# Refining a nanobody against a type III secretion protein

The starting design is a 119-residue nanobody that sits against a mostly helical surface of a type III secretion protein from Alphaproteobacteria. All structures and outcomes here come from computational prediction rather than measurement.

Target sequence: MSRADTESAELLHSLGYIYMRSGQKGRGLVFLLIANRINPRDPGILRTLAAALIENGAGERALGALEQLMEIDADPSAHLLRARAFWILNDKQKAYRCFRDYLELRGAQ

Starting design: QVQLQESGGGLVQAGGSLRLSCAASGYTSSINVMGWYRQAPGKEREFVAAILRSGSTLYADSVKGRFTISRDNAKNTVYLQMNSLKPEDTAVYYCAAVRLGRIGPELYWGQGTQVTVSS

Modelled complex:
């Protein structure tokens, strides 16, 4: 991946995050989807994208992004995001399981 | 942790120019992106221009060719040169800074500076 692509993804990640924090969830998501397309294996982008998908009601797509994140990043926060995704999908059993996984992994650190 | 202070806003006639400044203070050494957003009354806040630490820039289509963002790394200050101003550029202009940290982005806003372009 070129330096120009890395810089473009960094800009779009940042701008997408700013829009999410300003309450413009749809616009924020569009920027983050483009950032992910440019740099699909960046854990920071995947994490921010998953949160944005959850906030936009797209729980199944969030789970897909989190699956990719967990392949490359061991941080327990991915399990918390999975719990949030299952919660909006109304799968409370899996949401509770993911939350317990998060607590166990956070405590093991 | 980071404070941003904008200056340089004001009232100007259409076709005129203004230069905005945004000085960053606090823990500024690892800020990835600084930029400008604007919000006109009754509208959503919208992107204007951004600059990376490397100097790479991005502009909204509505300001390309008229606005130039630049950075003084030694002063941790970002500038927005606004030329050929139009009444539709009237807005509060906010400086923003983003640090892309390991566990997530950190976002800082300035308090805003008013730009009013009269016809």
């Amino acid at each position: 991946m070129s330096r120009a692509d890395t810089e473009s993804a960094e800009l779009l990640h940042s701008l997408g995050y700013i829009y999410m924090r300003s309450g413009q969830k749809g616009r924020g998501l569009v920027f983050l989807l483009i950032a992910n397309r440019i740099n699909p294996r960046d854990p920071g982008i995947l994490r921010t994208l998953a949160a944005a998908l959850i906030e936009n009601g797209a729980g199944e797509r969030a789970l897909g992004a989190l699956e990719q994140l967990m392949e490359i990043d061991a941080d327990p926060s991915a399990h918390l995001l999975r719990a949030r995704a299952f919660w909006i999908l109304n799968d409370k059993q899996k949401a509770y399981r993911c939350f317990r996984d998060y607590l166990e992994l956070r405590g093991a650190q | 942790q980071v404070q941003l202070q904008e200056s340089g806003g004001g009232l100007v006639q259409a076709g005129g120019s203004l230069r905005l400044s945004c000085a960053a203070s606090g823990y500024t050494s690892s800020i990835n992106v600084m930029g400008w957003y604007r919000q006109a009354p009754g509208k959503e806040r919208e992107f204007v221009a951004a600059i990376l630490r490397s100097g790479s820039t991005l502009y909204a289509d509505s300001v390309k060719g008229r606005f130039t963002i630049s950075r003084d790394n030694a002063k941790n200050t970002v500038y927005l040169q606004m030329n050929s101003l139009k009444p539709e550029d009237t807005a509060v202009y906010y400086c923003a800074a983003v640090r892309l940290g390991r566990i997530g982005p950190e976002l800082y806003w300035g308090q805003g500076t008013q730009v009013t372009v009269s016809s």

Residues are numbered sequentially along each chain, not by an antibody scheme. The binder's CDR1 and CDR2 loops meet target E7, E10, L11 and S14. Its framework covers target L15, I18, Y19 and Q24, while CDR3 runs along the helix to target R21 and reaches R47 and D75.

## Round 1: S54Y

Problem: In CDR2, binder S54 hydrogen-bonds to target E7. Does S54Y raise, lower or preserve predicted binding?

Solution: It lowers predicted binding, so S54 stays. Tyrosine lies against target E7 and E10 and moves its hydrogen bond to E10. Some contacts form elsewhere, but binder Y37 and E44 lose packing, suggesting that the ring shifts the whole binder.

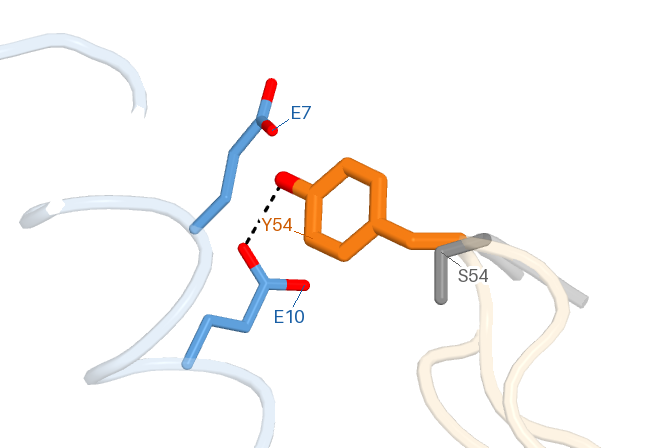
S54Y beside target E7 and E10, with the old binder laid onto the new pose; the old side chain is gray, the new one orange and target residues blue. Throughout, dashed lines are the polar contacts of just the one model drawn; the text counts only contacts that most of the models share.

## Round 2: N32H

Problem: Binder N32, in CDR1, rests against target E10 and hydrogen-bonds to it. Is N32H predicted to improve on the best design so far?

Solution: No, it is a large step backward. Histidine finds no steady target contact, and binder L52 also loses touch with target E10. The ring probably cannot place a hydrogen-bond donor where the amide does.

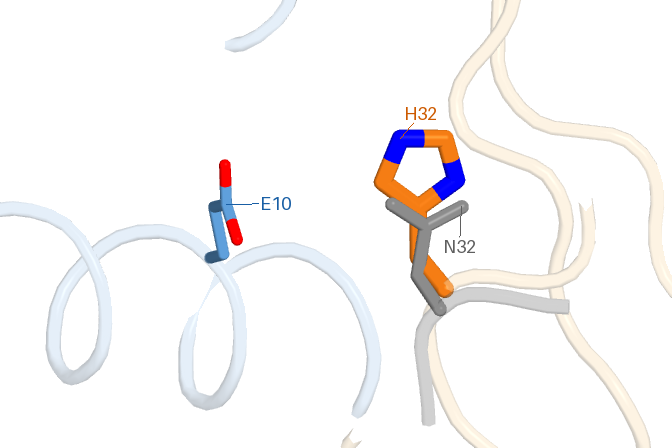
N32H near target E10.

## Round 3: L52Y

Problem: Binder L52, in CDR2, nestles among target E7, E10 and L11. What happens to predicted binding with L52Y?

Solution: Predicted binding decreases sharply. The variant has no reliably placed pose, so its contacts cannot explain why. Tyrosine may be too bulky this close to the helix.

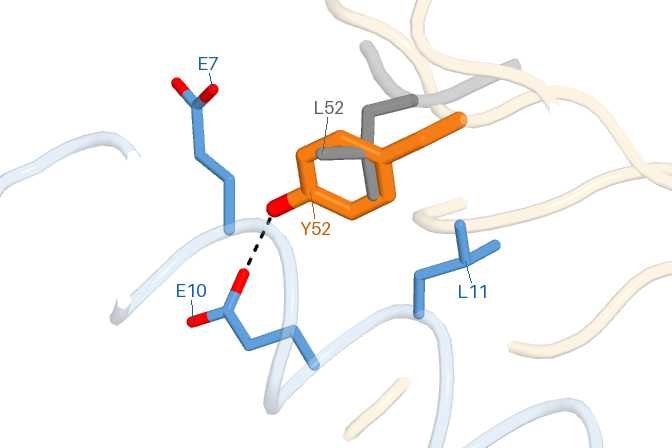
L52Y with target E7, E10 and L11.

## Round 4: L107F

Problem: In CDR3, binder L107 lies against target Y17, I18 and R21. With L107F, would the modelled binder hold on more firmly?

Solution: No, it is predicted to hold far less firmly, and its placement becomes uncertain. Phenylalanine is also hydrophobic, so its larger, flatter shape is the likelier difficulty.

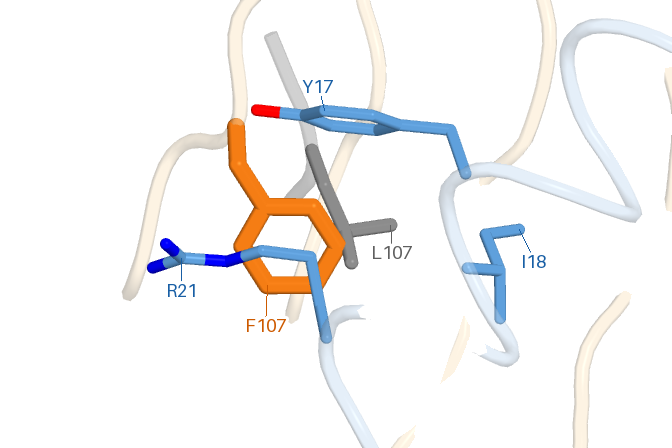
L107F with target Y17, I18 and R21.

## Round 5: I103F

Problem: Binder I103, in CDR3, only grazes target R47 and D75. What would you expect from I103F?

Solution: Expect roughly unchanged binding, so I103 stays. The ring settles against target D75, while binder Y37 loses contact with target L15. A nonpolar ring probably gains little beside a charged carboxylate.

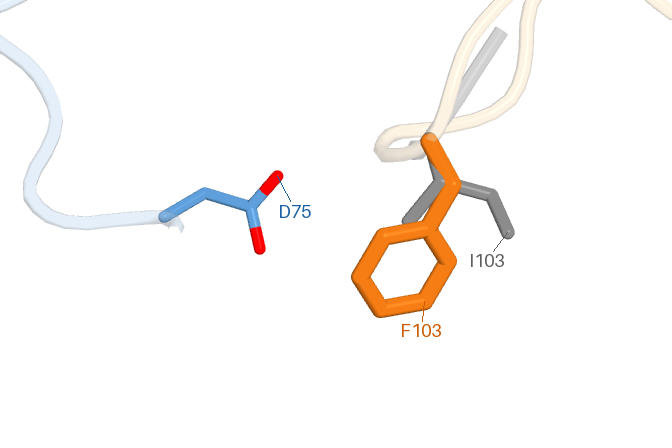
I103F near target D75.

## Round 6: N32S

Problem: Binder N32 in CDR1 still donates its hydrogen bond to target E10. True or false: N32S strengthens predicted binding.

Solution: False; predicted binding gets much weaker. Serine merely brushes target S14, and despite new packing elsewhere, binder F47 loses its backbone hydrogen bond to target Y19. Serine is probably too short to reach target E10, a contact that histidine also misses.

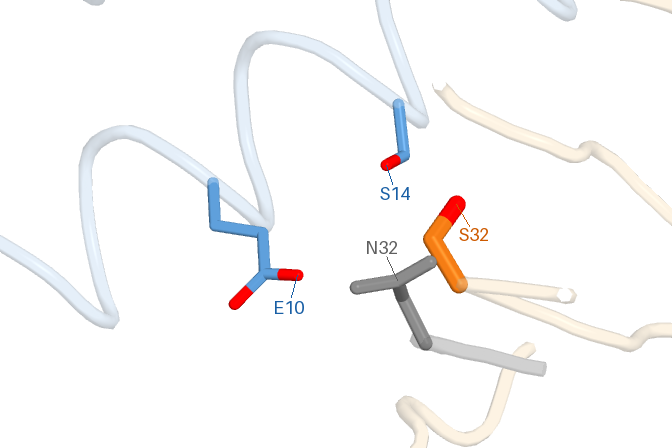
N32S with target E10 and S14.

## Round 7: P105F

Problem: Binder P105, in CDR3, leans on target Y17 and makes a backbone hydrogen bond with it. Does P105F raise, lower or preserve predicted binding?

Solution: It lowers predicted binding greatly, leaving no dependable pose to inspect. Proline restricts the backbone, so a large aromatic replacement may both loosen the loop and crowd the interface.

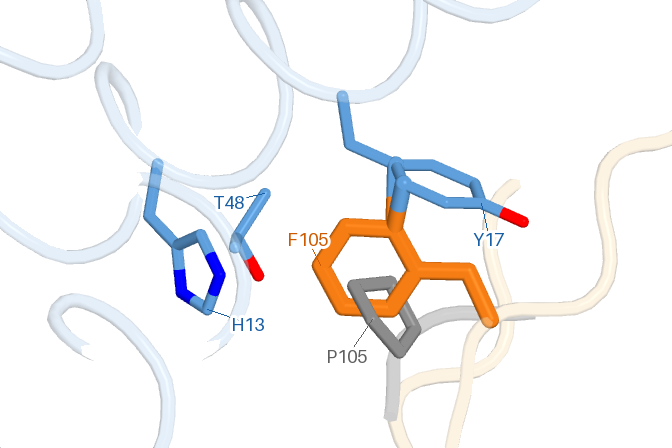
P105F with target H13, Y17 and T48.

## Round 8: S56G

Problem: In CDR2, binder S56 hydrogen-bonds to target E7. Is S56G predicted to be an improvement?

Solution: No, it is roughly equal, and S56 stays. Glycine has no hydroxyl and hardly reaches target E7, which suggests that this hydrogen bond contributes little.

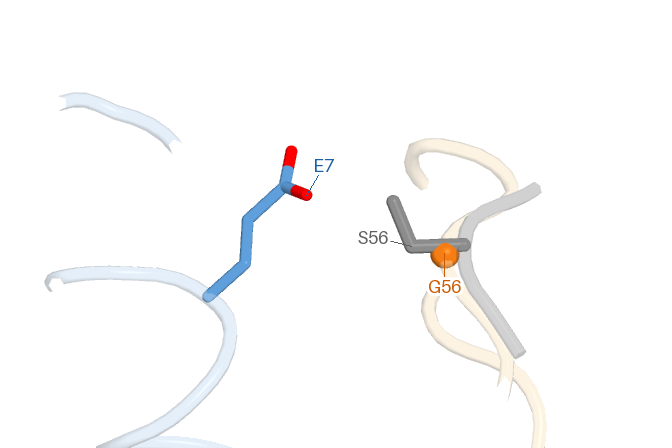
S56G near target E7.

## Round 9: I103Y

Problem: Binder I103 in CDR3 has only glancing contact with target R47 and D75. If I103Y is introduced, what happens to predicted binding?

Solution: Predicted binding stays about level, and the substitution is not kept. Tyrosine makes no lasting contact, and binder R102 loses its salt bridge to target D75. This edge of the interface seems to bear little load.

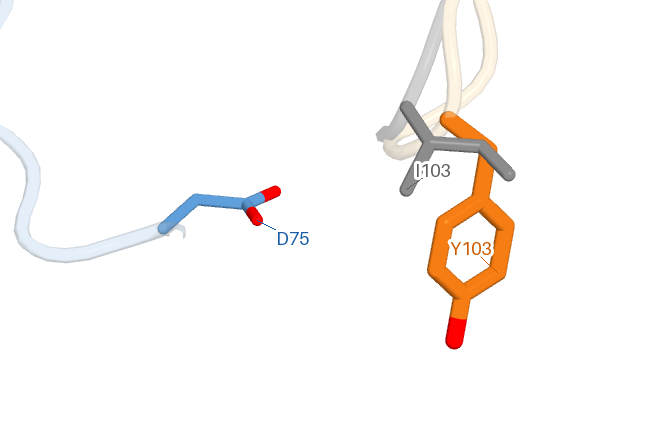
I103Y near target D75.

## Round 10: S56T

Problem: Binder S56 in CDR2 offers target E7 a hydrogen bond. With S56T, would the modelled binder hold on more firmly?

Solution: Yes, it is predicted to hold far more firmly, and this becomes the best design so far. Threonine keeps the hydrogen bond and also presses against target E7, although binder Y37 loses contact with target Y19. The added methyl group plausibly makes a closer fit.

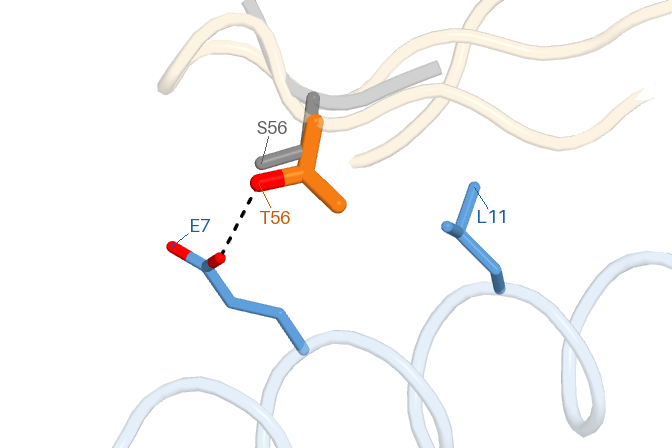
S56T with target E7 and L11.

## Round 11: L58Q

Problem: In the design carrying T56, binder L58 in CDR2 rests on target L11. What would you expect from L58Q?

Solution: Expect weaker binding, so L58 stays. Glutamine still touches target L11, but binder Y37 loses target L15 and binder F47 loses target Y19. A polar amide may unsettle this hydrophobic patch.

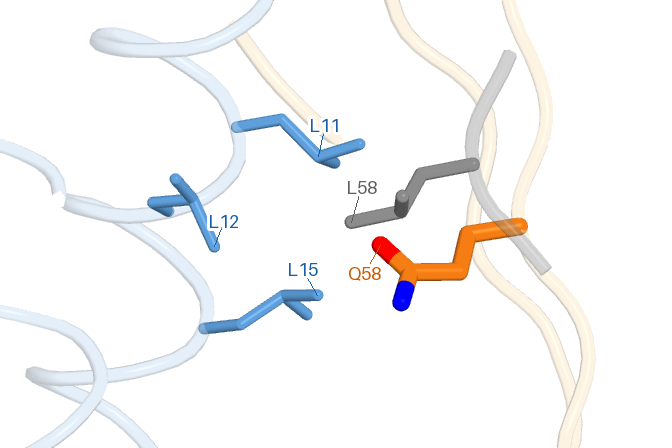
L58Q with target L11, L12 and L15.

## Round 12: T56A

Problem: Binder T56, in CDR2, both packs against target E7 and hydrogen-bonds to it. True or false: T56A strengthens predicted binding.

Solution: False; predicted binding is essentially unchanged, and T56 stays. Alanine gives up the hydrogen bond but keeps the packing. Together with the glycine result, this suggests that a small nonpolar contact matters more here than a hydroxyl.

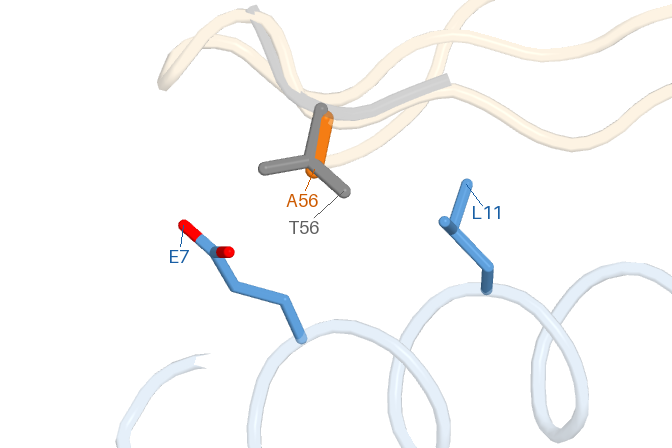
T56A with target E7 and L11.

## Round 13: A50D

Problem: Binder A50, in CDR2, just brushes target L11. Does A50D raise, lower or preserve predicted binding?

Solution: It lowers predicted binding steeply. No trustworthy pose emerges to show why, but burying a charge beside a leucine is likely to be costly.

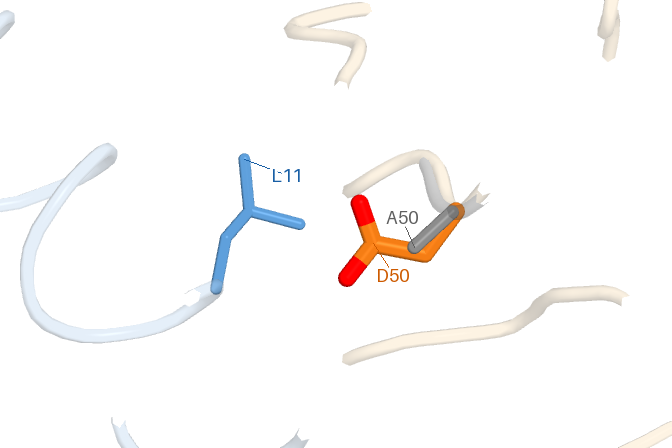
A50D near target L11, with the variant laid onto the earlier design's pose.

## Round 14: V98W

Problem: In CDR3, binder V98 sits against target S14 and I18. Is V98W predicted to improve on the best design so far?

Solution: No, it is a large step backward, and the binder's position is left unresolved. Tryptophan probably overfills a space that suits compact valine.

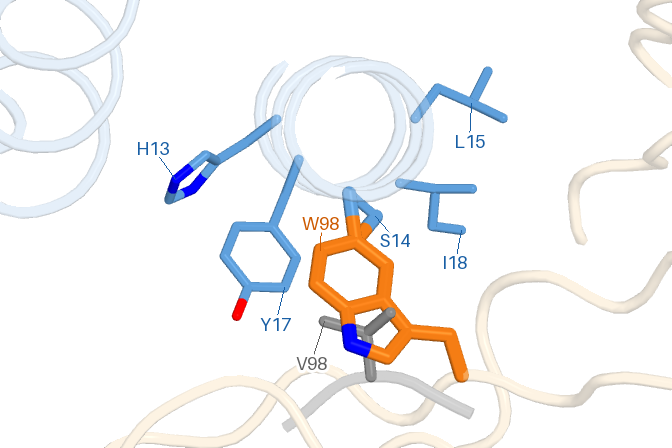
V98W with target H13, S14, L15, Y17 and I18.

## Round 15: L52N

Problem: Binder L52 in CDR2 touches target E7, E10 and L11. What happens to predicted binding with L52N?

Solution: Predicted binding increases, and N52 joins T56 in the best design so far. Asparagine hydrogen-bonds to target E7 and E10. Binder V33 gains contact with target E10, and binder T56 with target L11. An amide of roughly leucine's size seems to suit the glutamates while avoiding tyrosine's bulk.

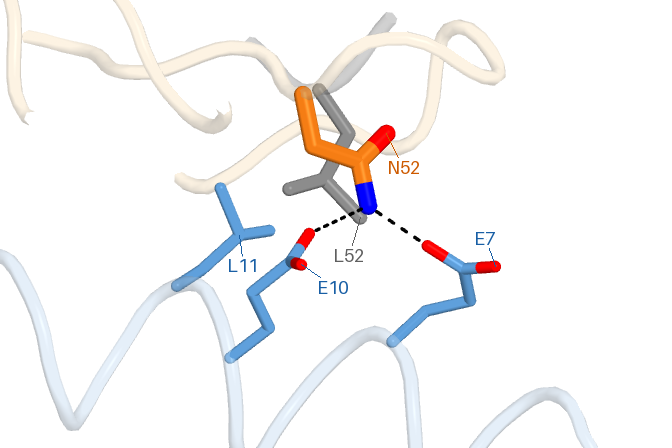
L52N with target E7, E10 and L11.

## Round 16: L107D

Problem: Binder L107 in CDR3 still contacts target Y17, I18 and R21. With L107D, would the modelled binder hold on more firmly?

Solution: No, it is predicted to hold about as firmly as before, so L107 stays. Aspartate keeps contact with target Y17 and I18, hydrogen-bonds to Y17 and forms a salt bridge with R21. The cost of stripping water from its charge may cancel those gains.

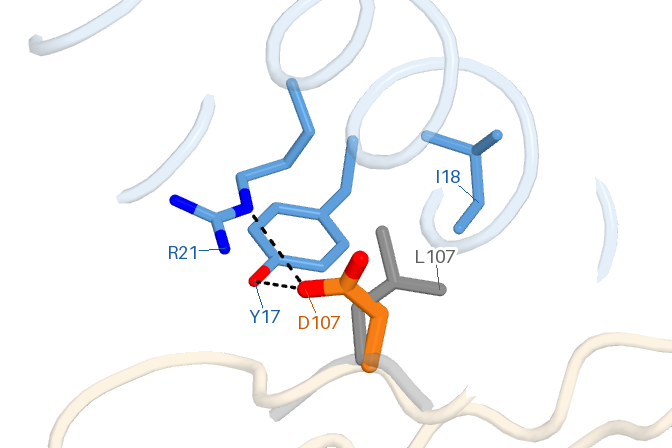
L107D with target Y17, I18 and R21.

## The resulting design

The best design overall carries L52N and S56T, both in CDR2. It is predicted to bind far better than the starting design, with a confidently modelled interface.

Final design: QVQLQESGGGLVQAGGSLRLSCAASGYTSSINVMGWYRQAPGKEREFVAAINRSGTTLYADSVKGRFTISRDNAKNTVYLQMNSLKPEDTAVYYCAAVRLGRIGPELYWGQGTQVTVSS

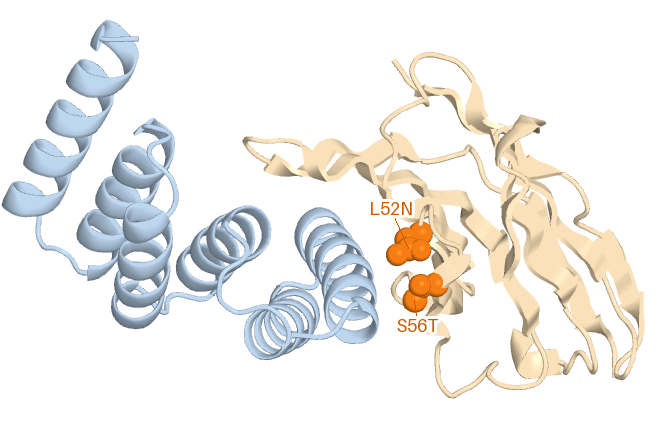
The final complex, with the target pale blue, the binder pale orange and the substituted side chains N52 and T56 as orange spheres.

## What this target wants from a binder

Opposite target E7 and E10, the predictions favor compact hydrogen-bond donors: binder N32, N52 and S54. At binder position 56 they favor a small side chain with a methyl group, either threonine or alanine.

Along the target's hydrophobic strip of L11, L15, I18 and Y19, they favor keeping binder A50, L58 and V98. Binder V33, Y37, F47 and W109 also cover this strip, though no substitution tests them. Near target Y17 and R21, binder P105 is worth keeping, and position 107 accepts leucine or aspartate. Binder position 103 tolerates aromatic rings without gaining from them.

The predictions argue against the aromatic residues tried at binder positions 52, 54, 98, 105 and 107, a negative charge at 50, a polar amide at 58, and losing the hydrogen bond from binder N32 to target E10.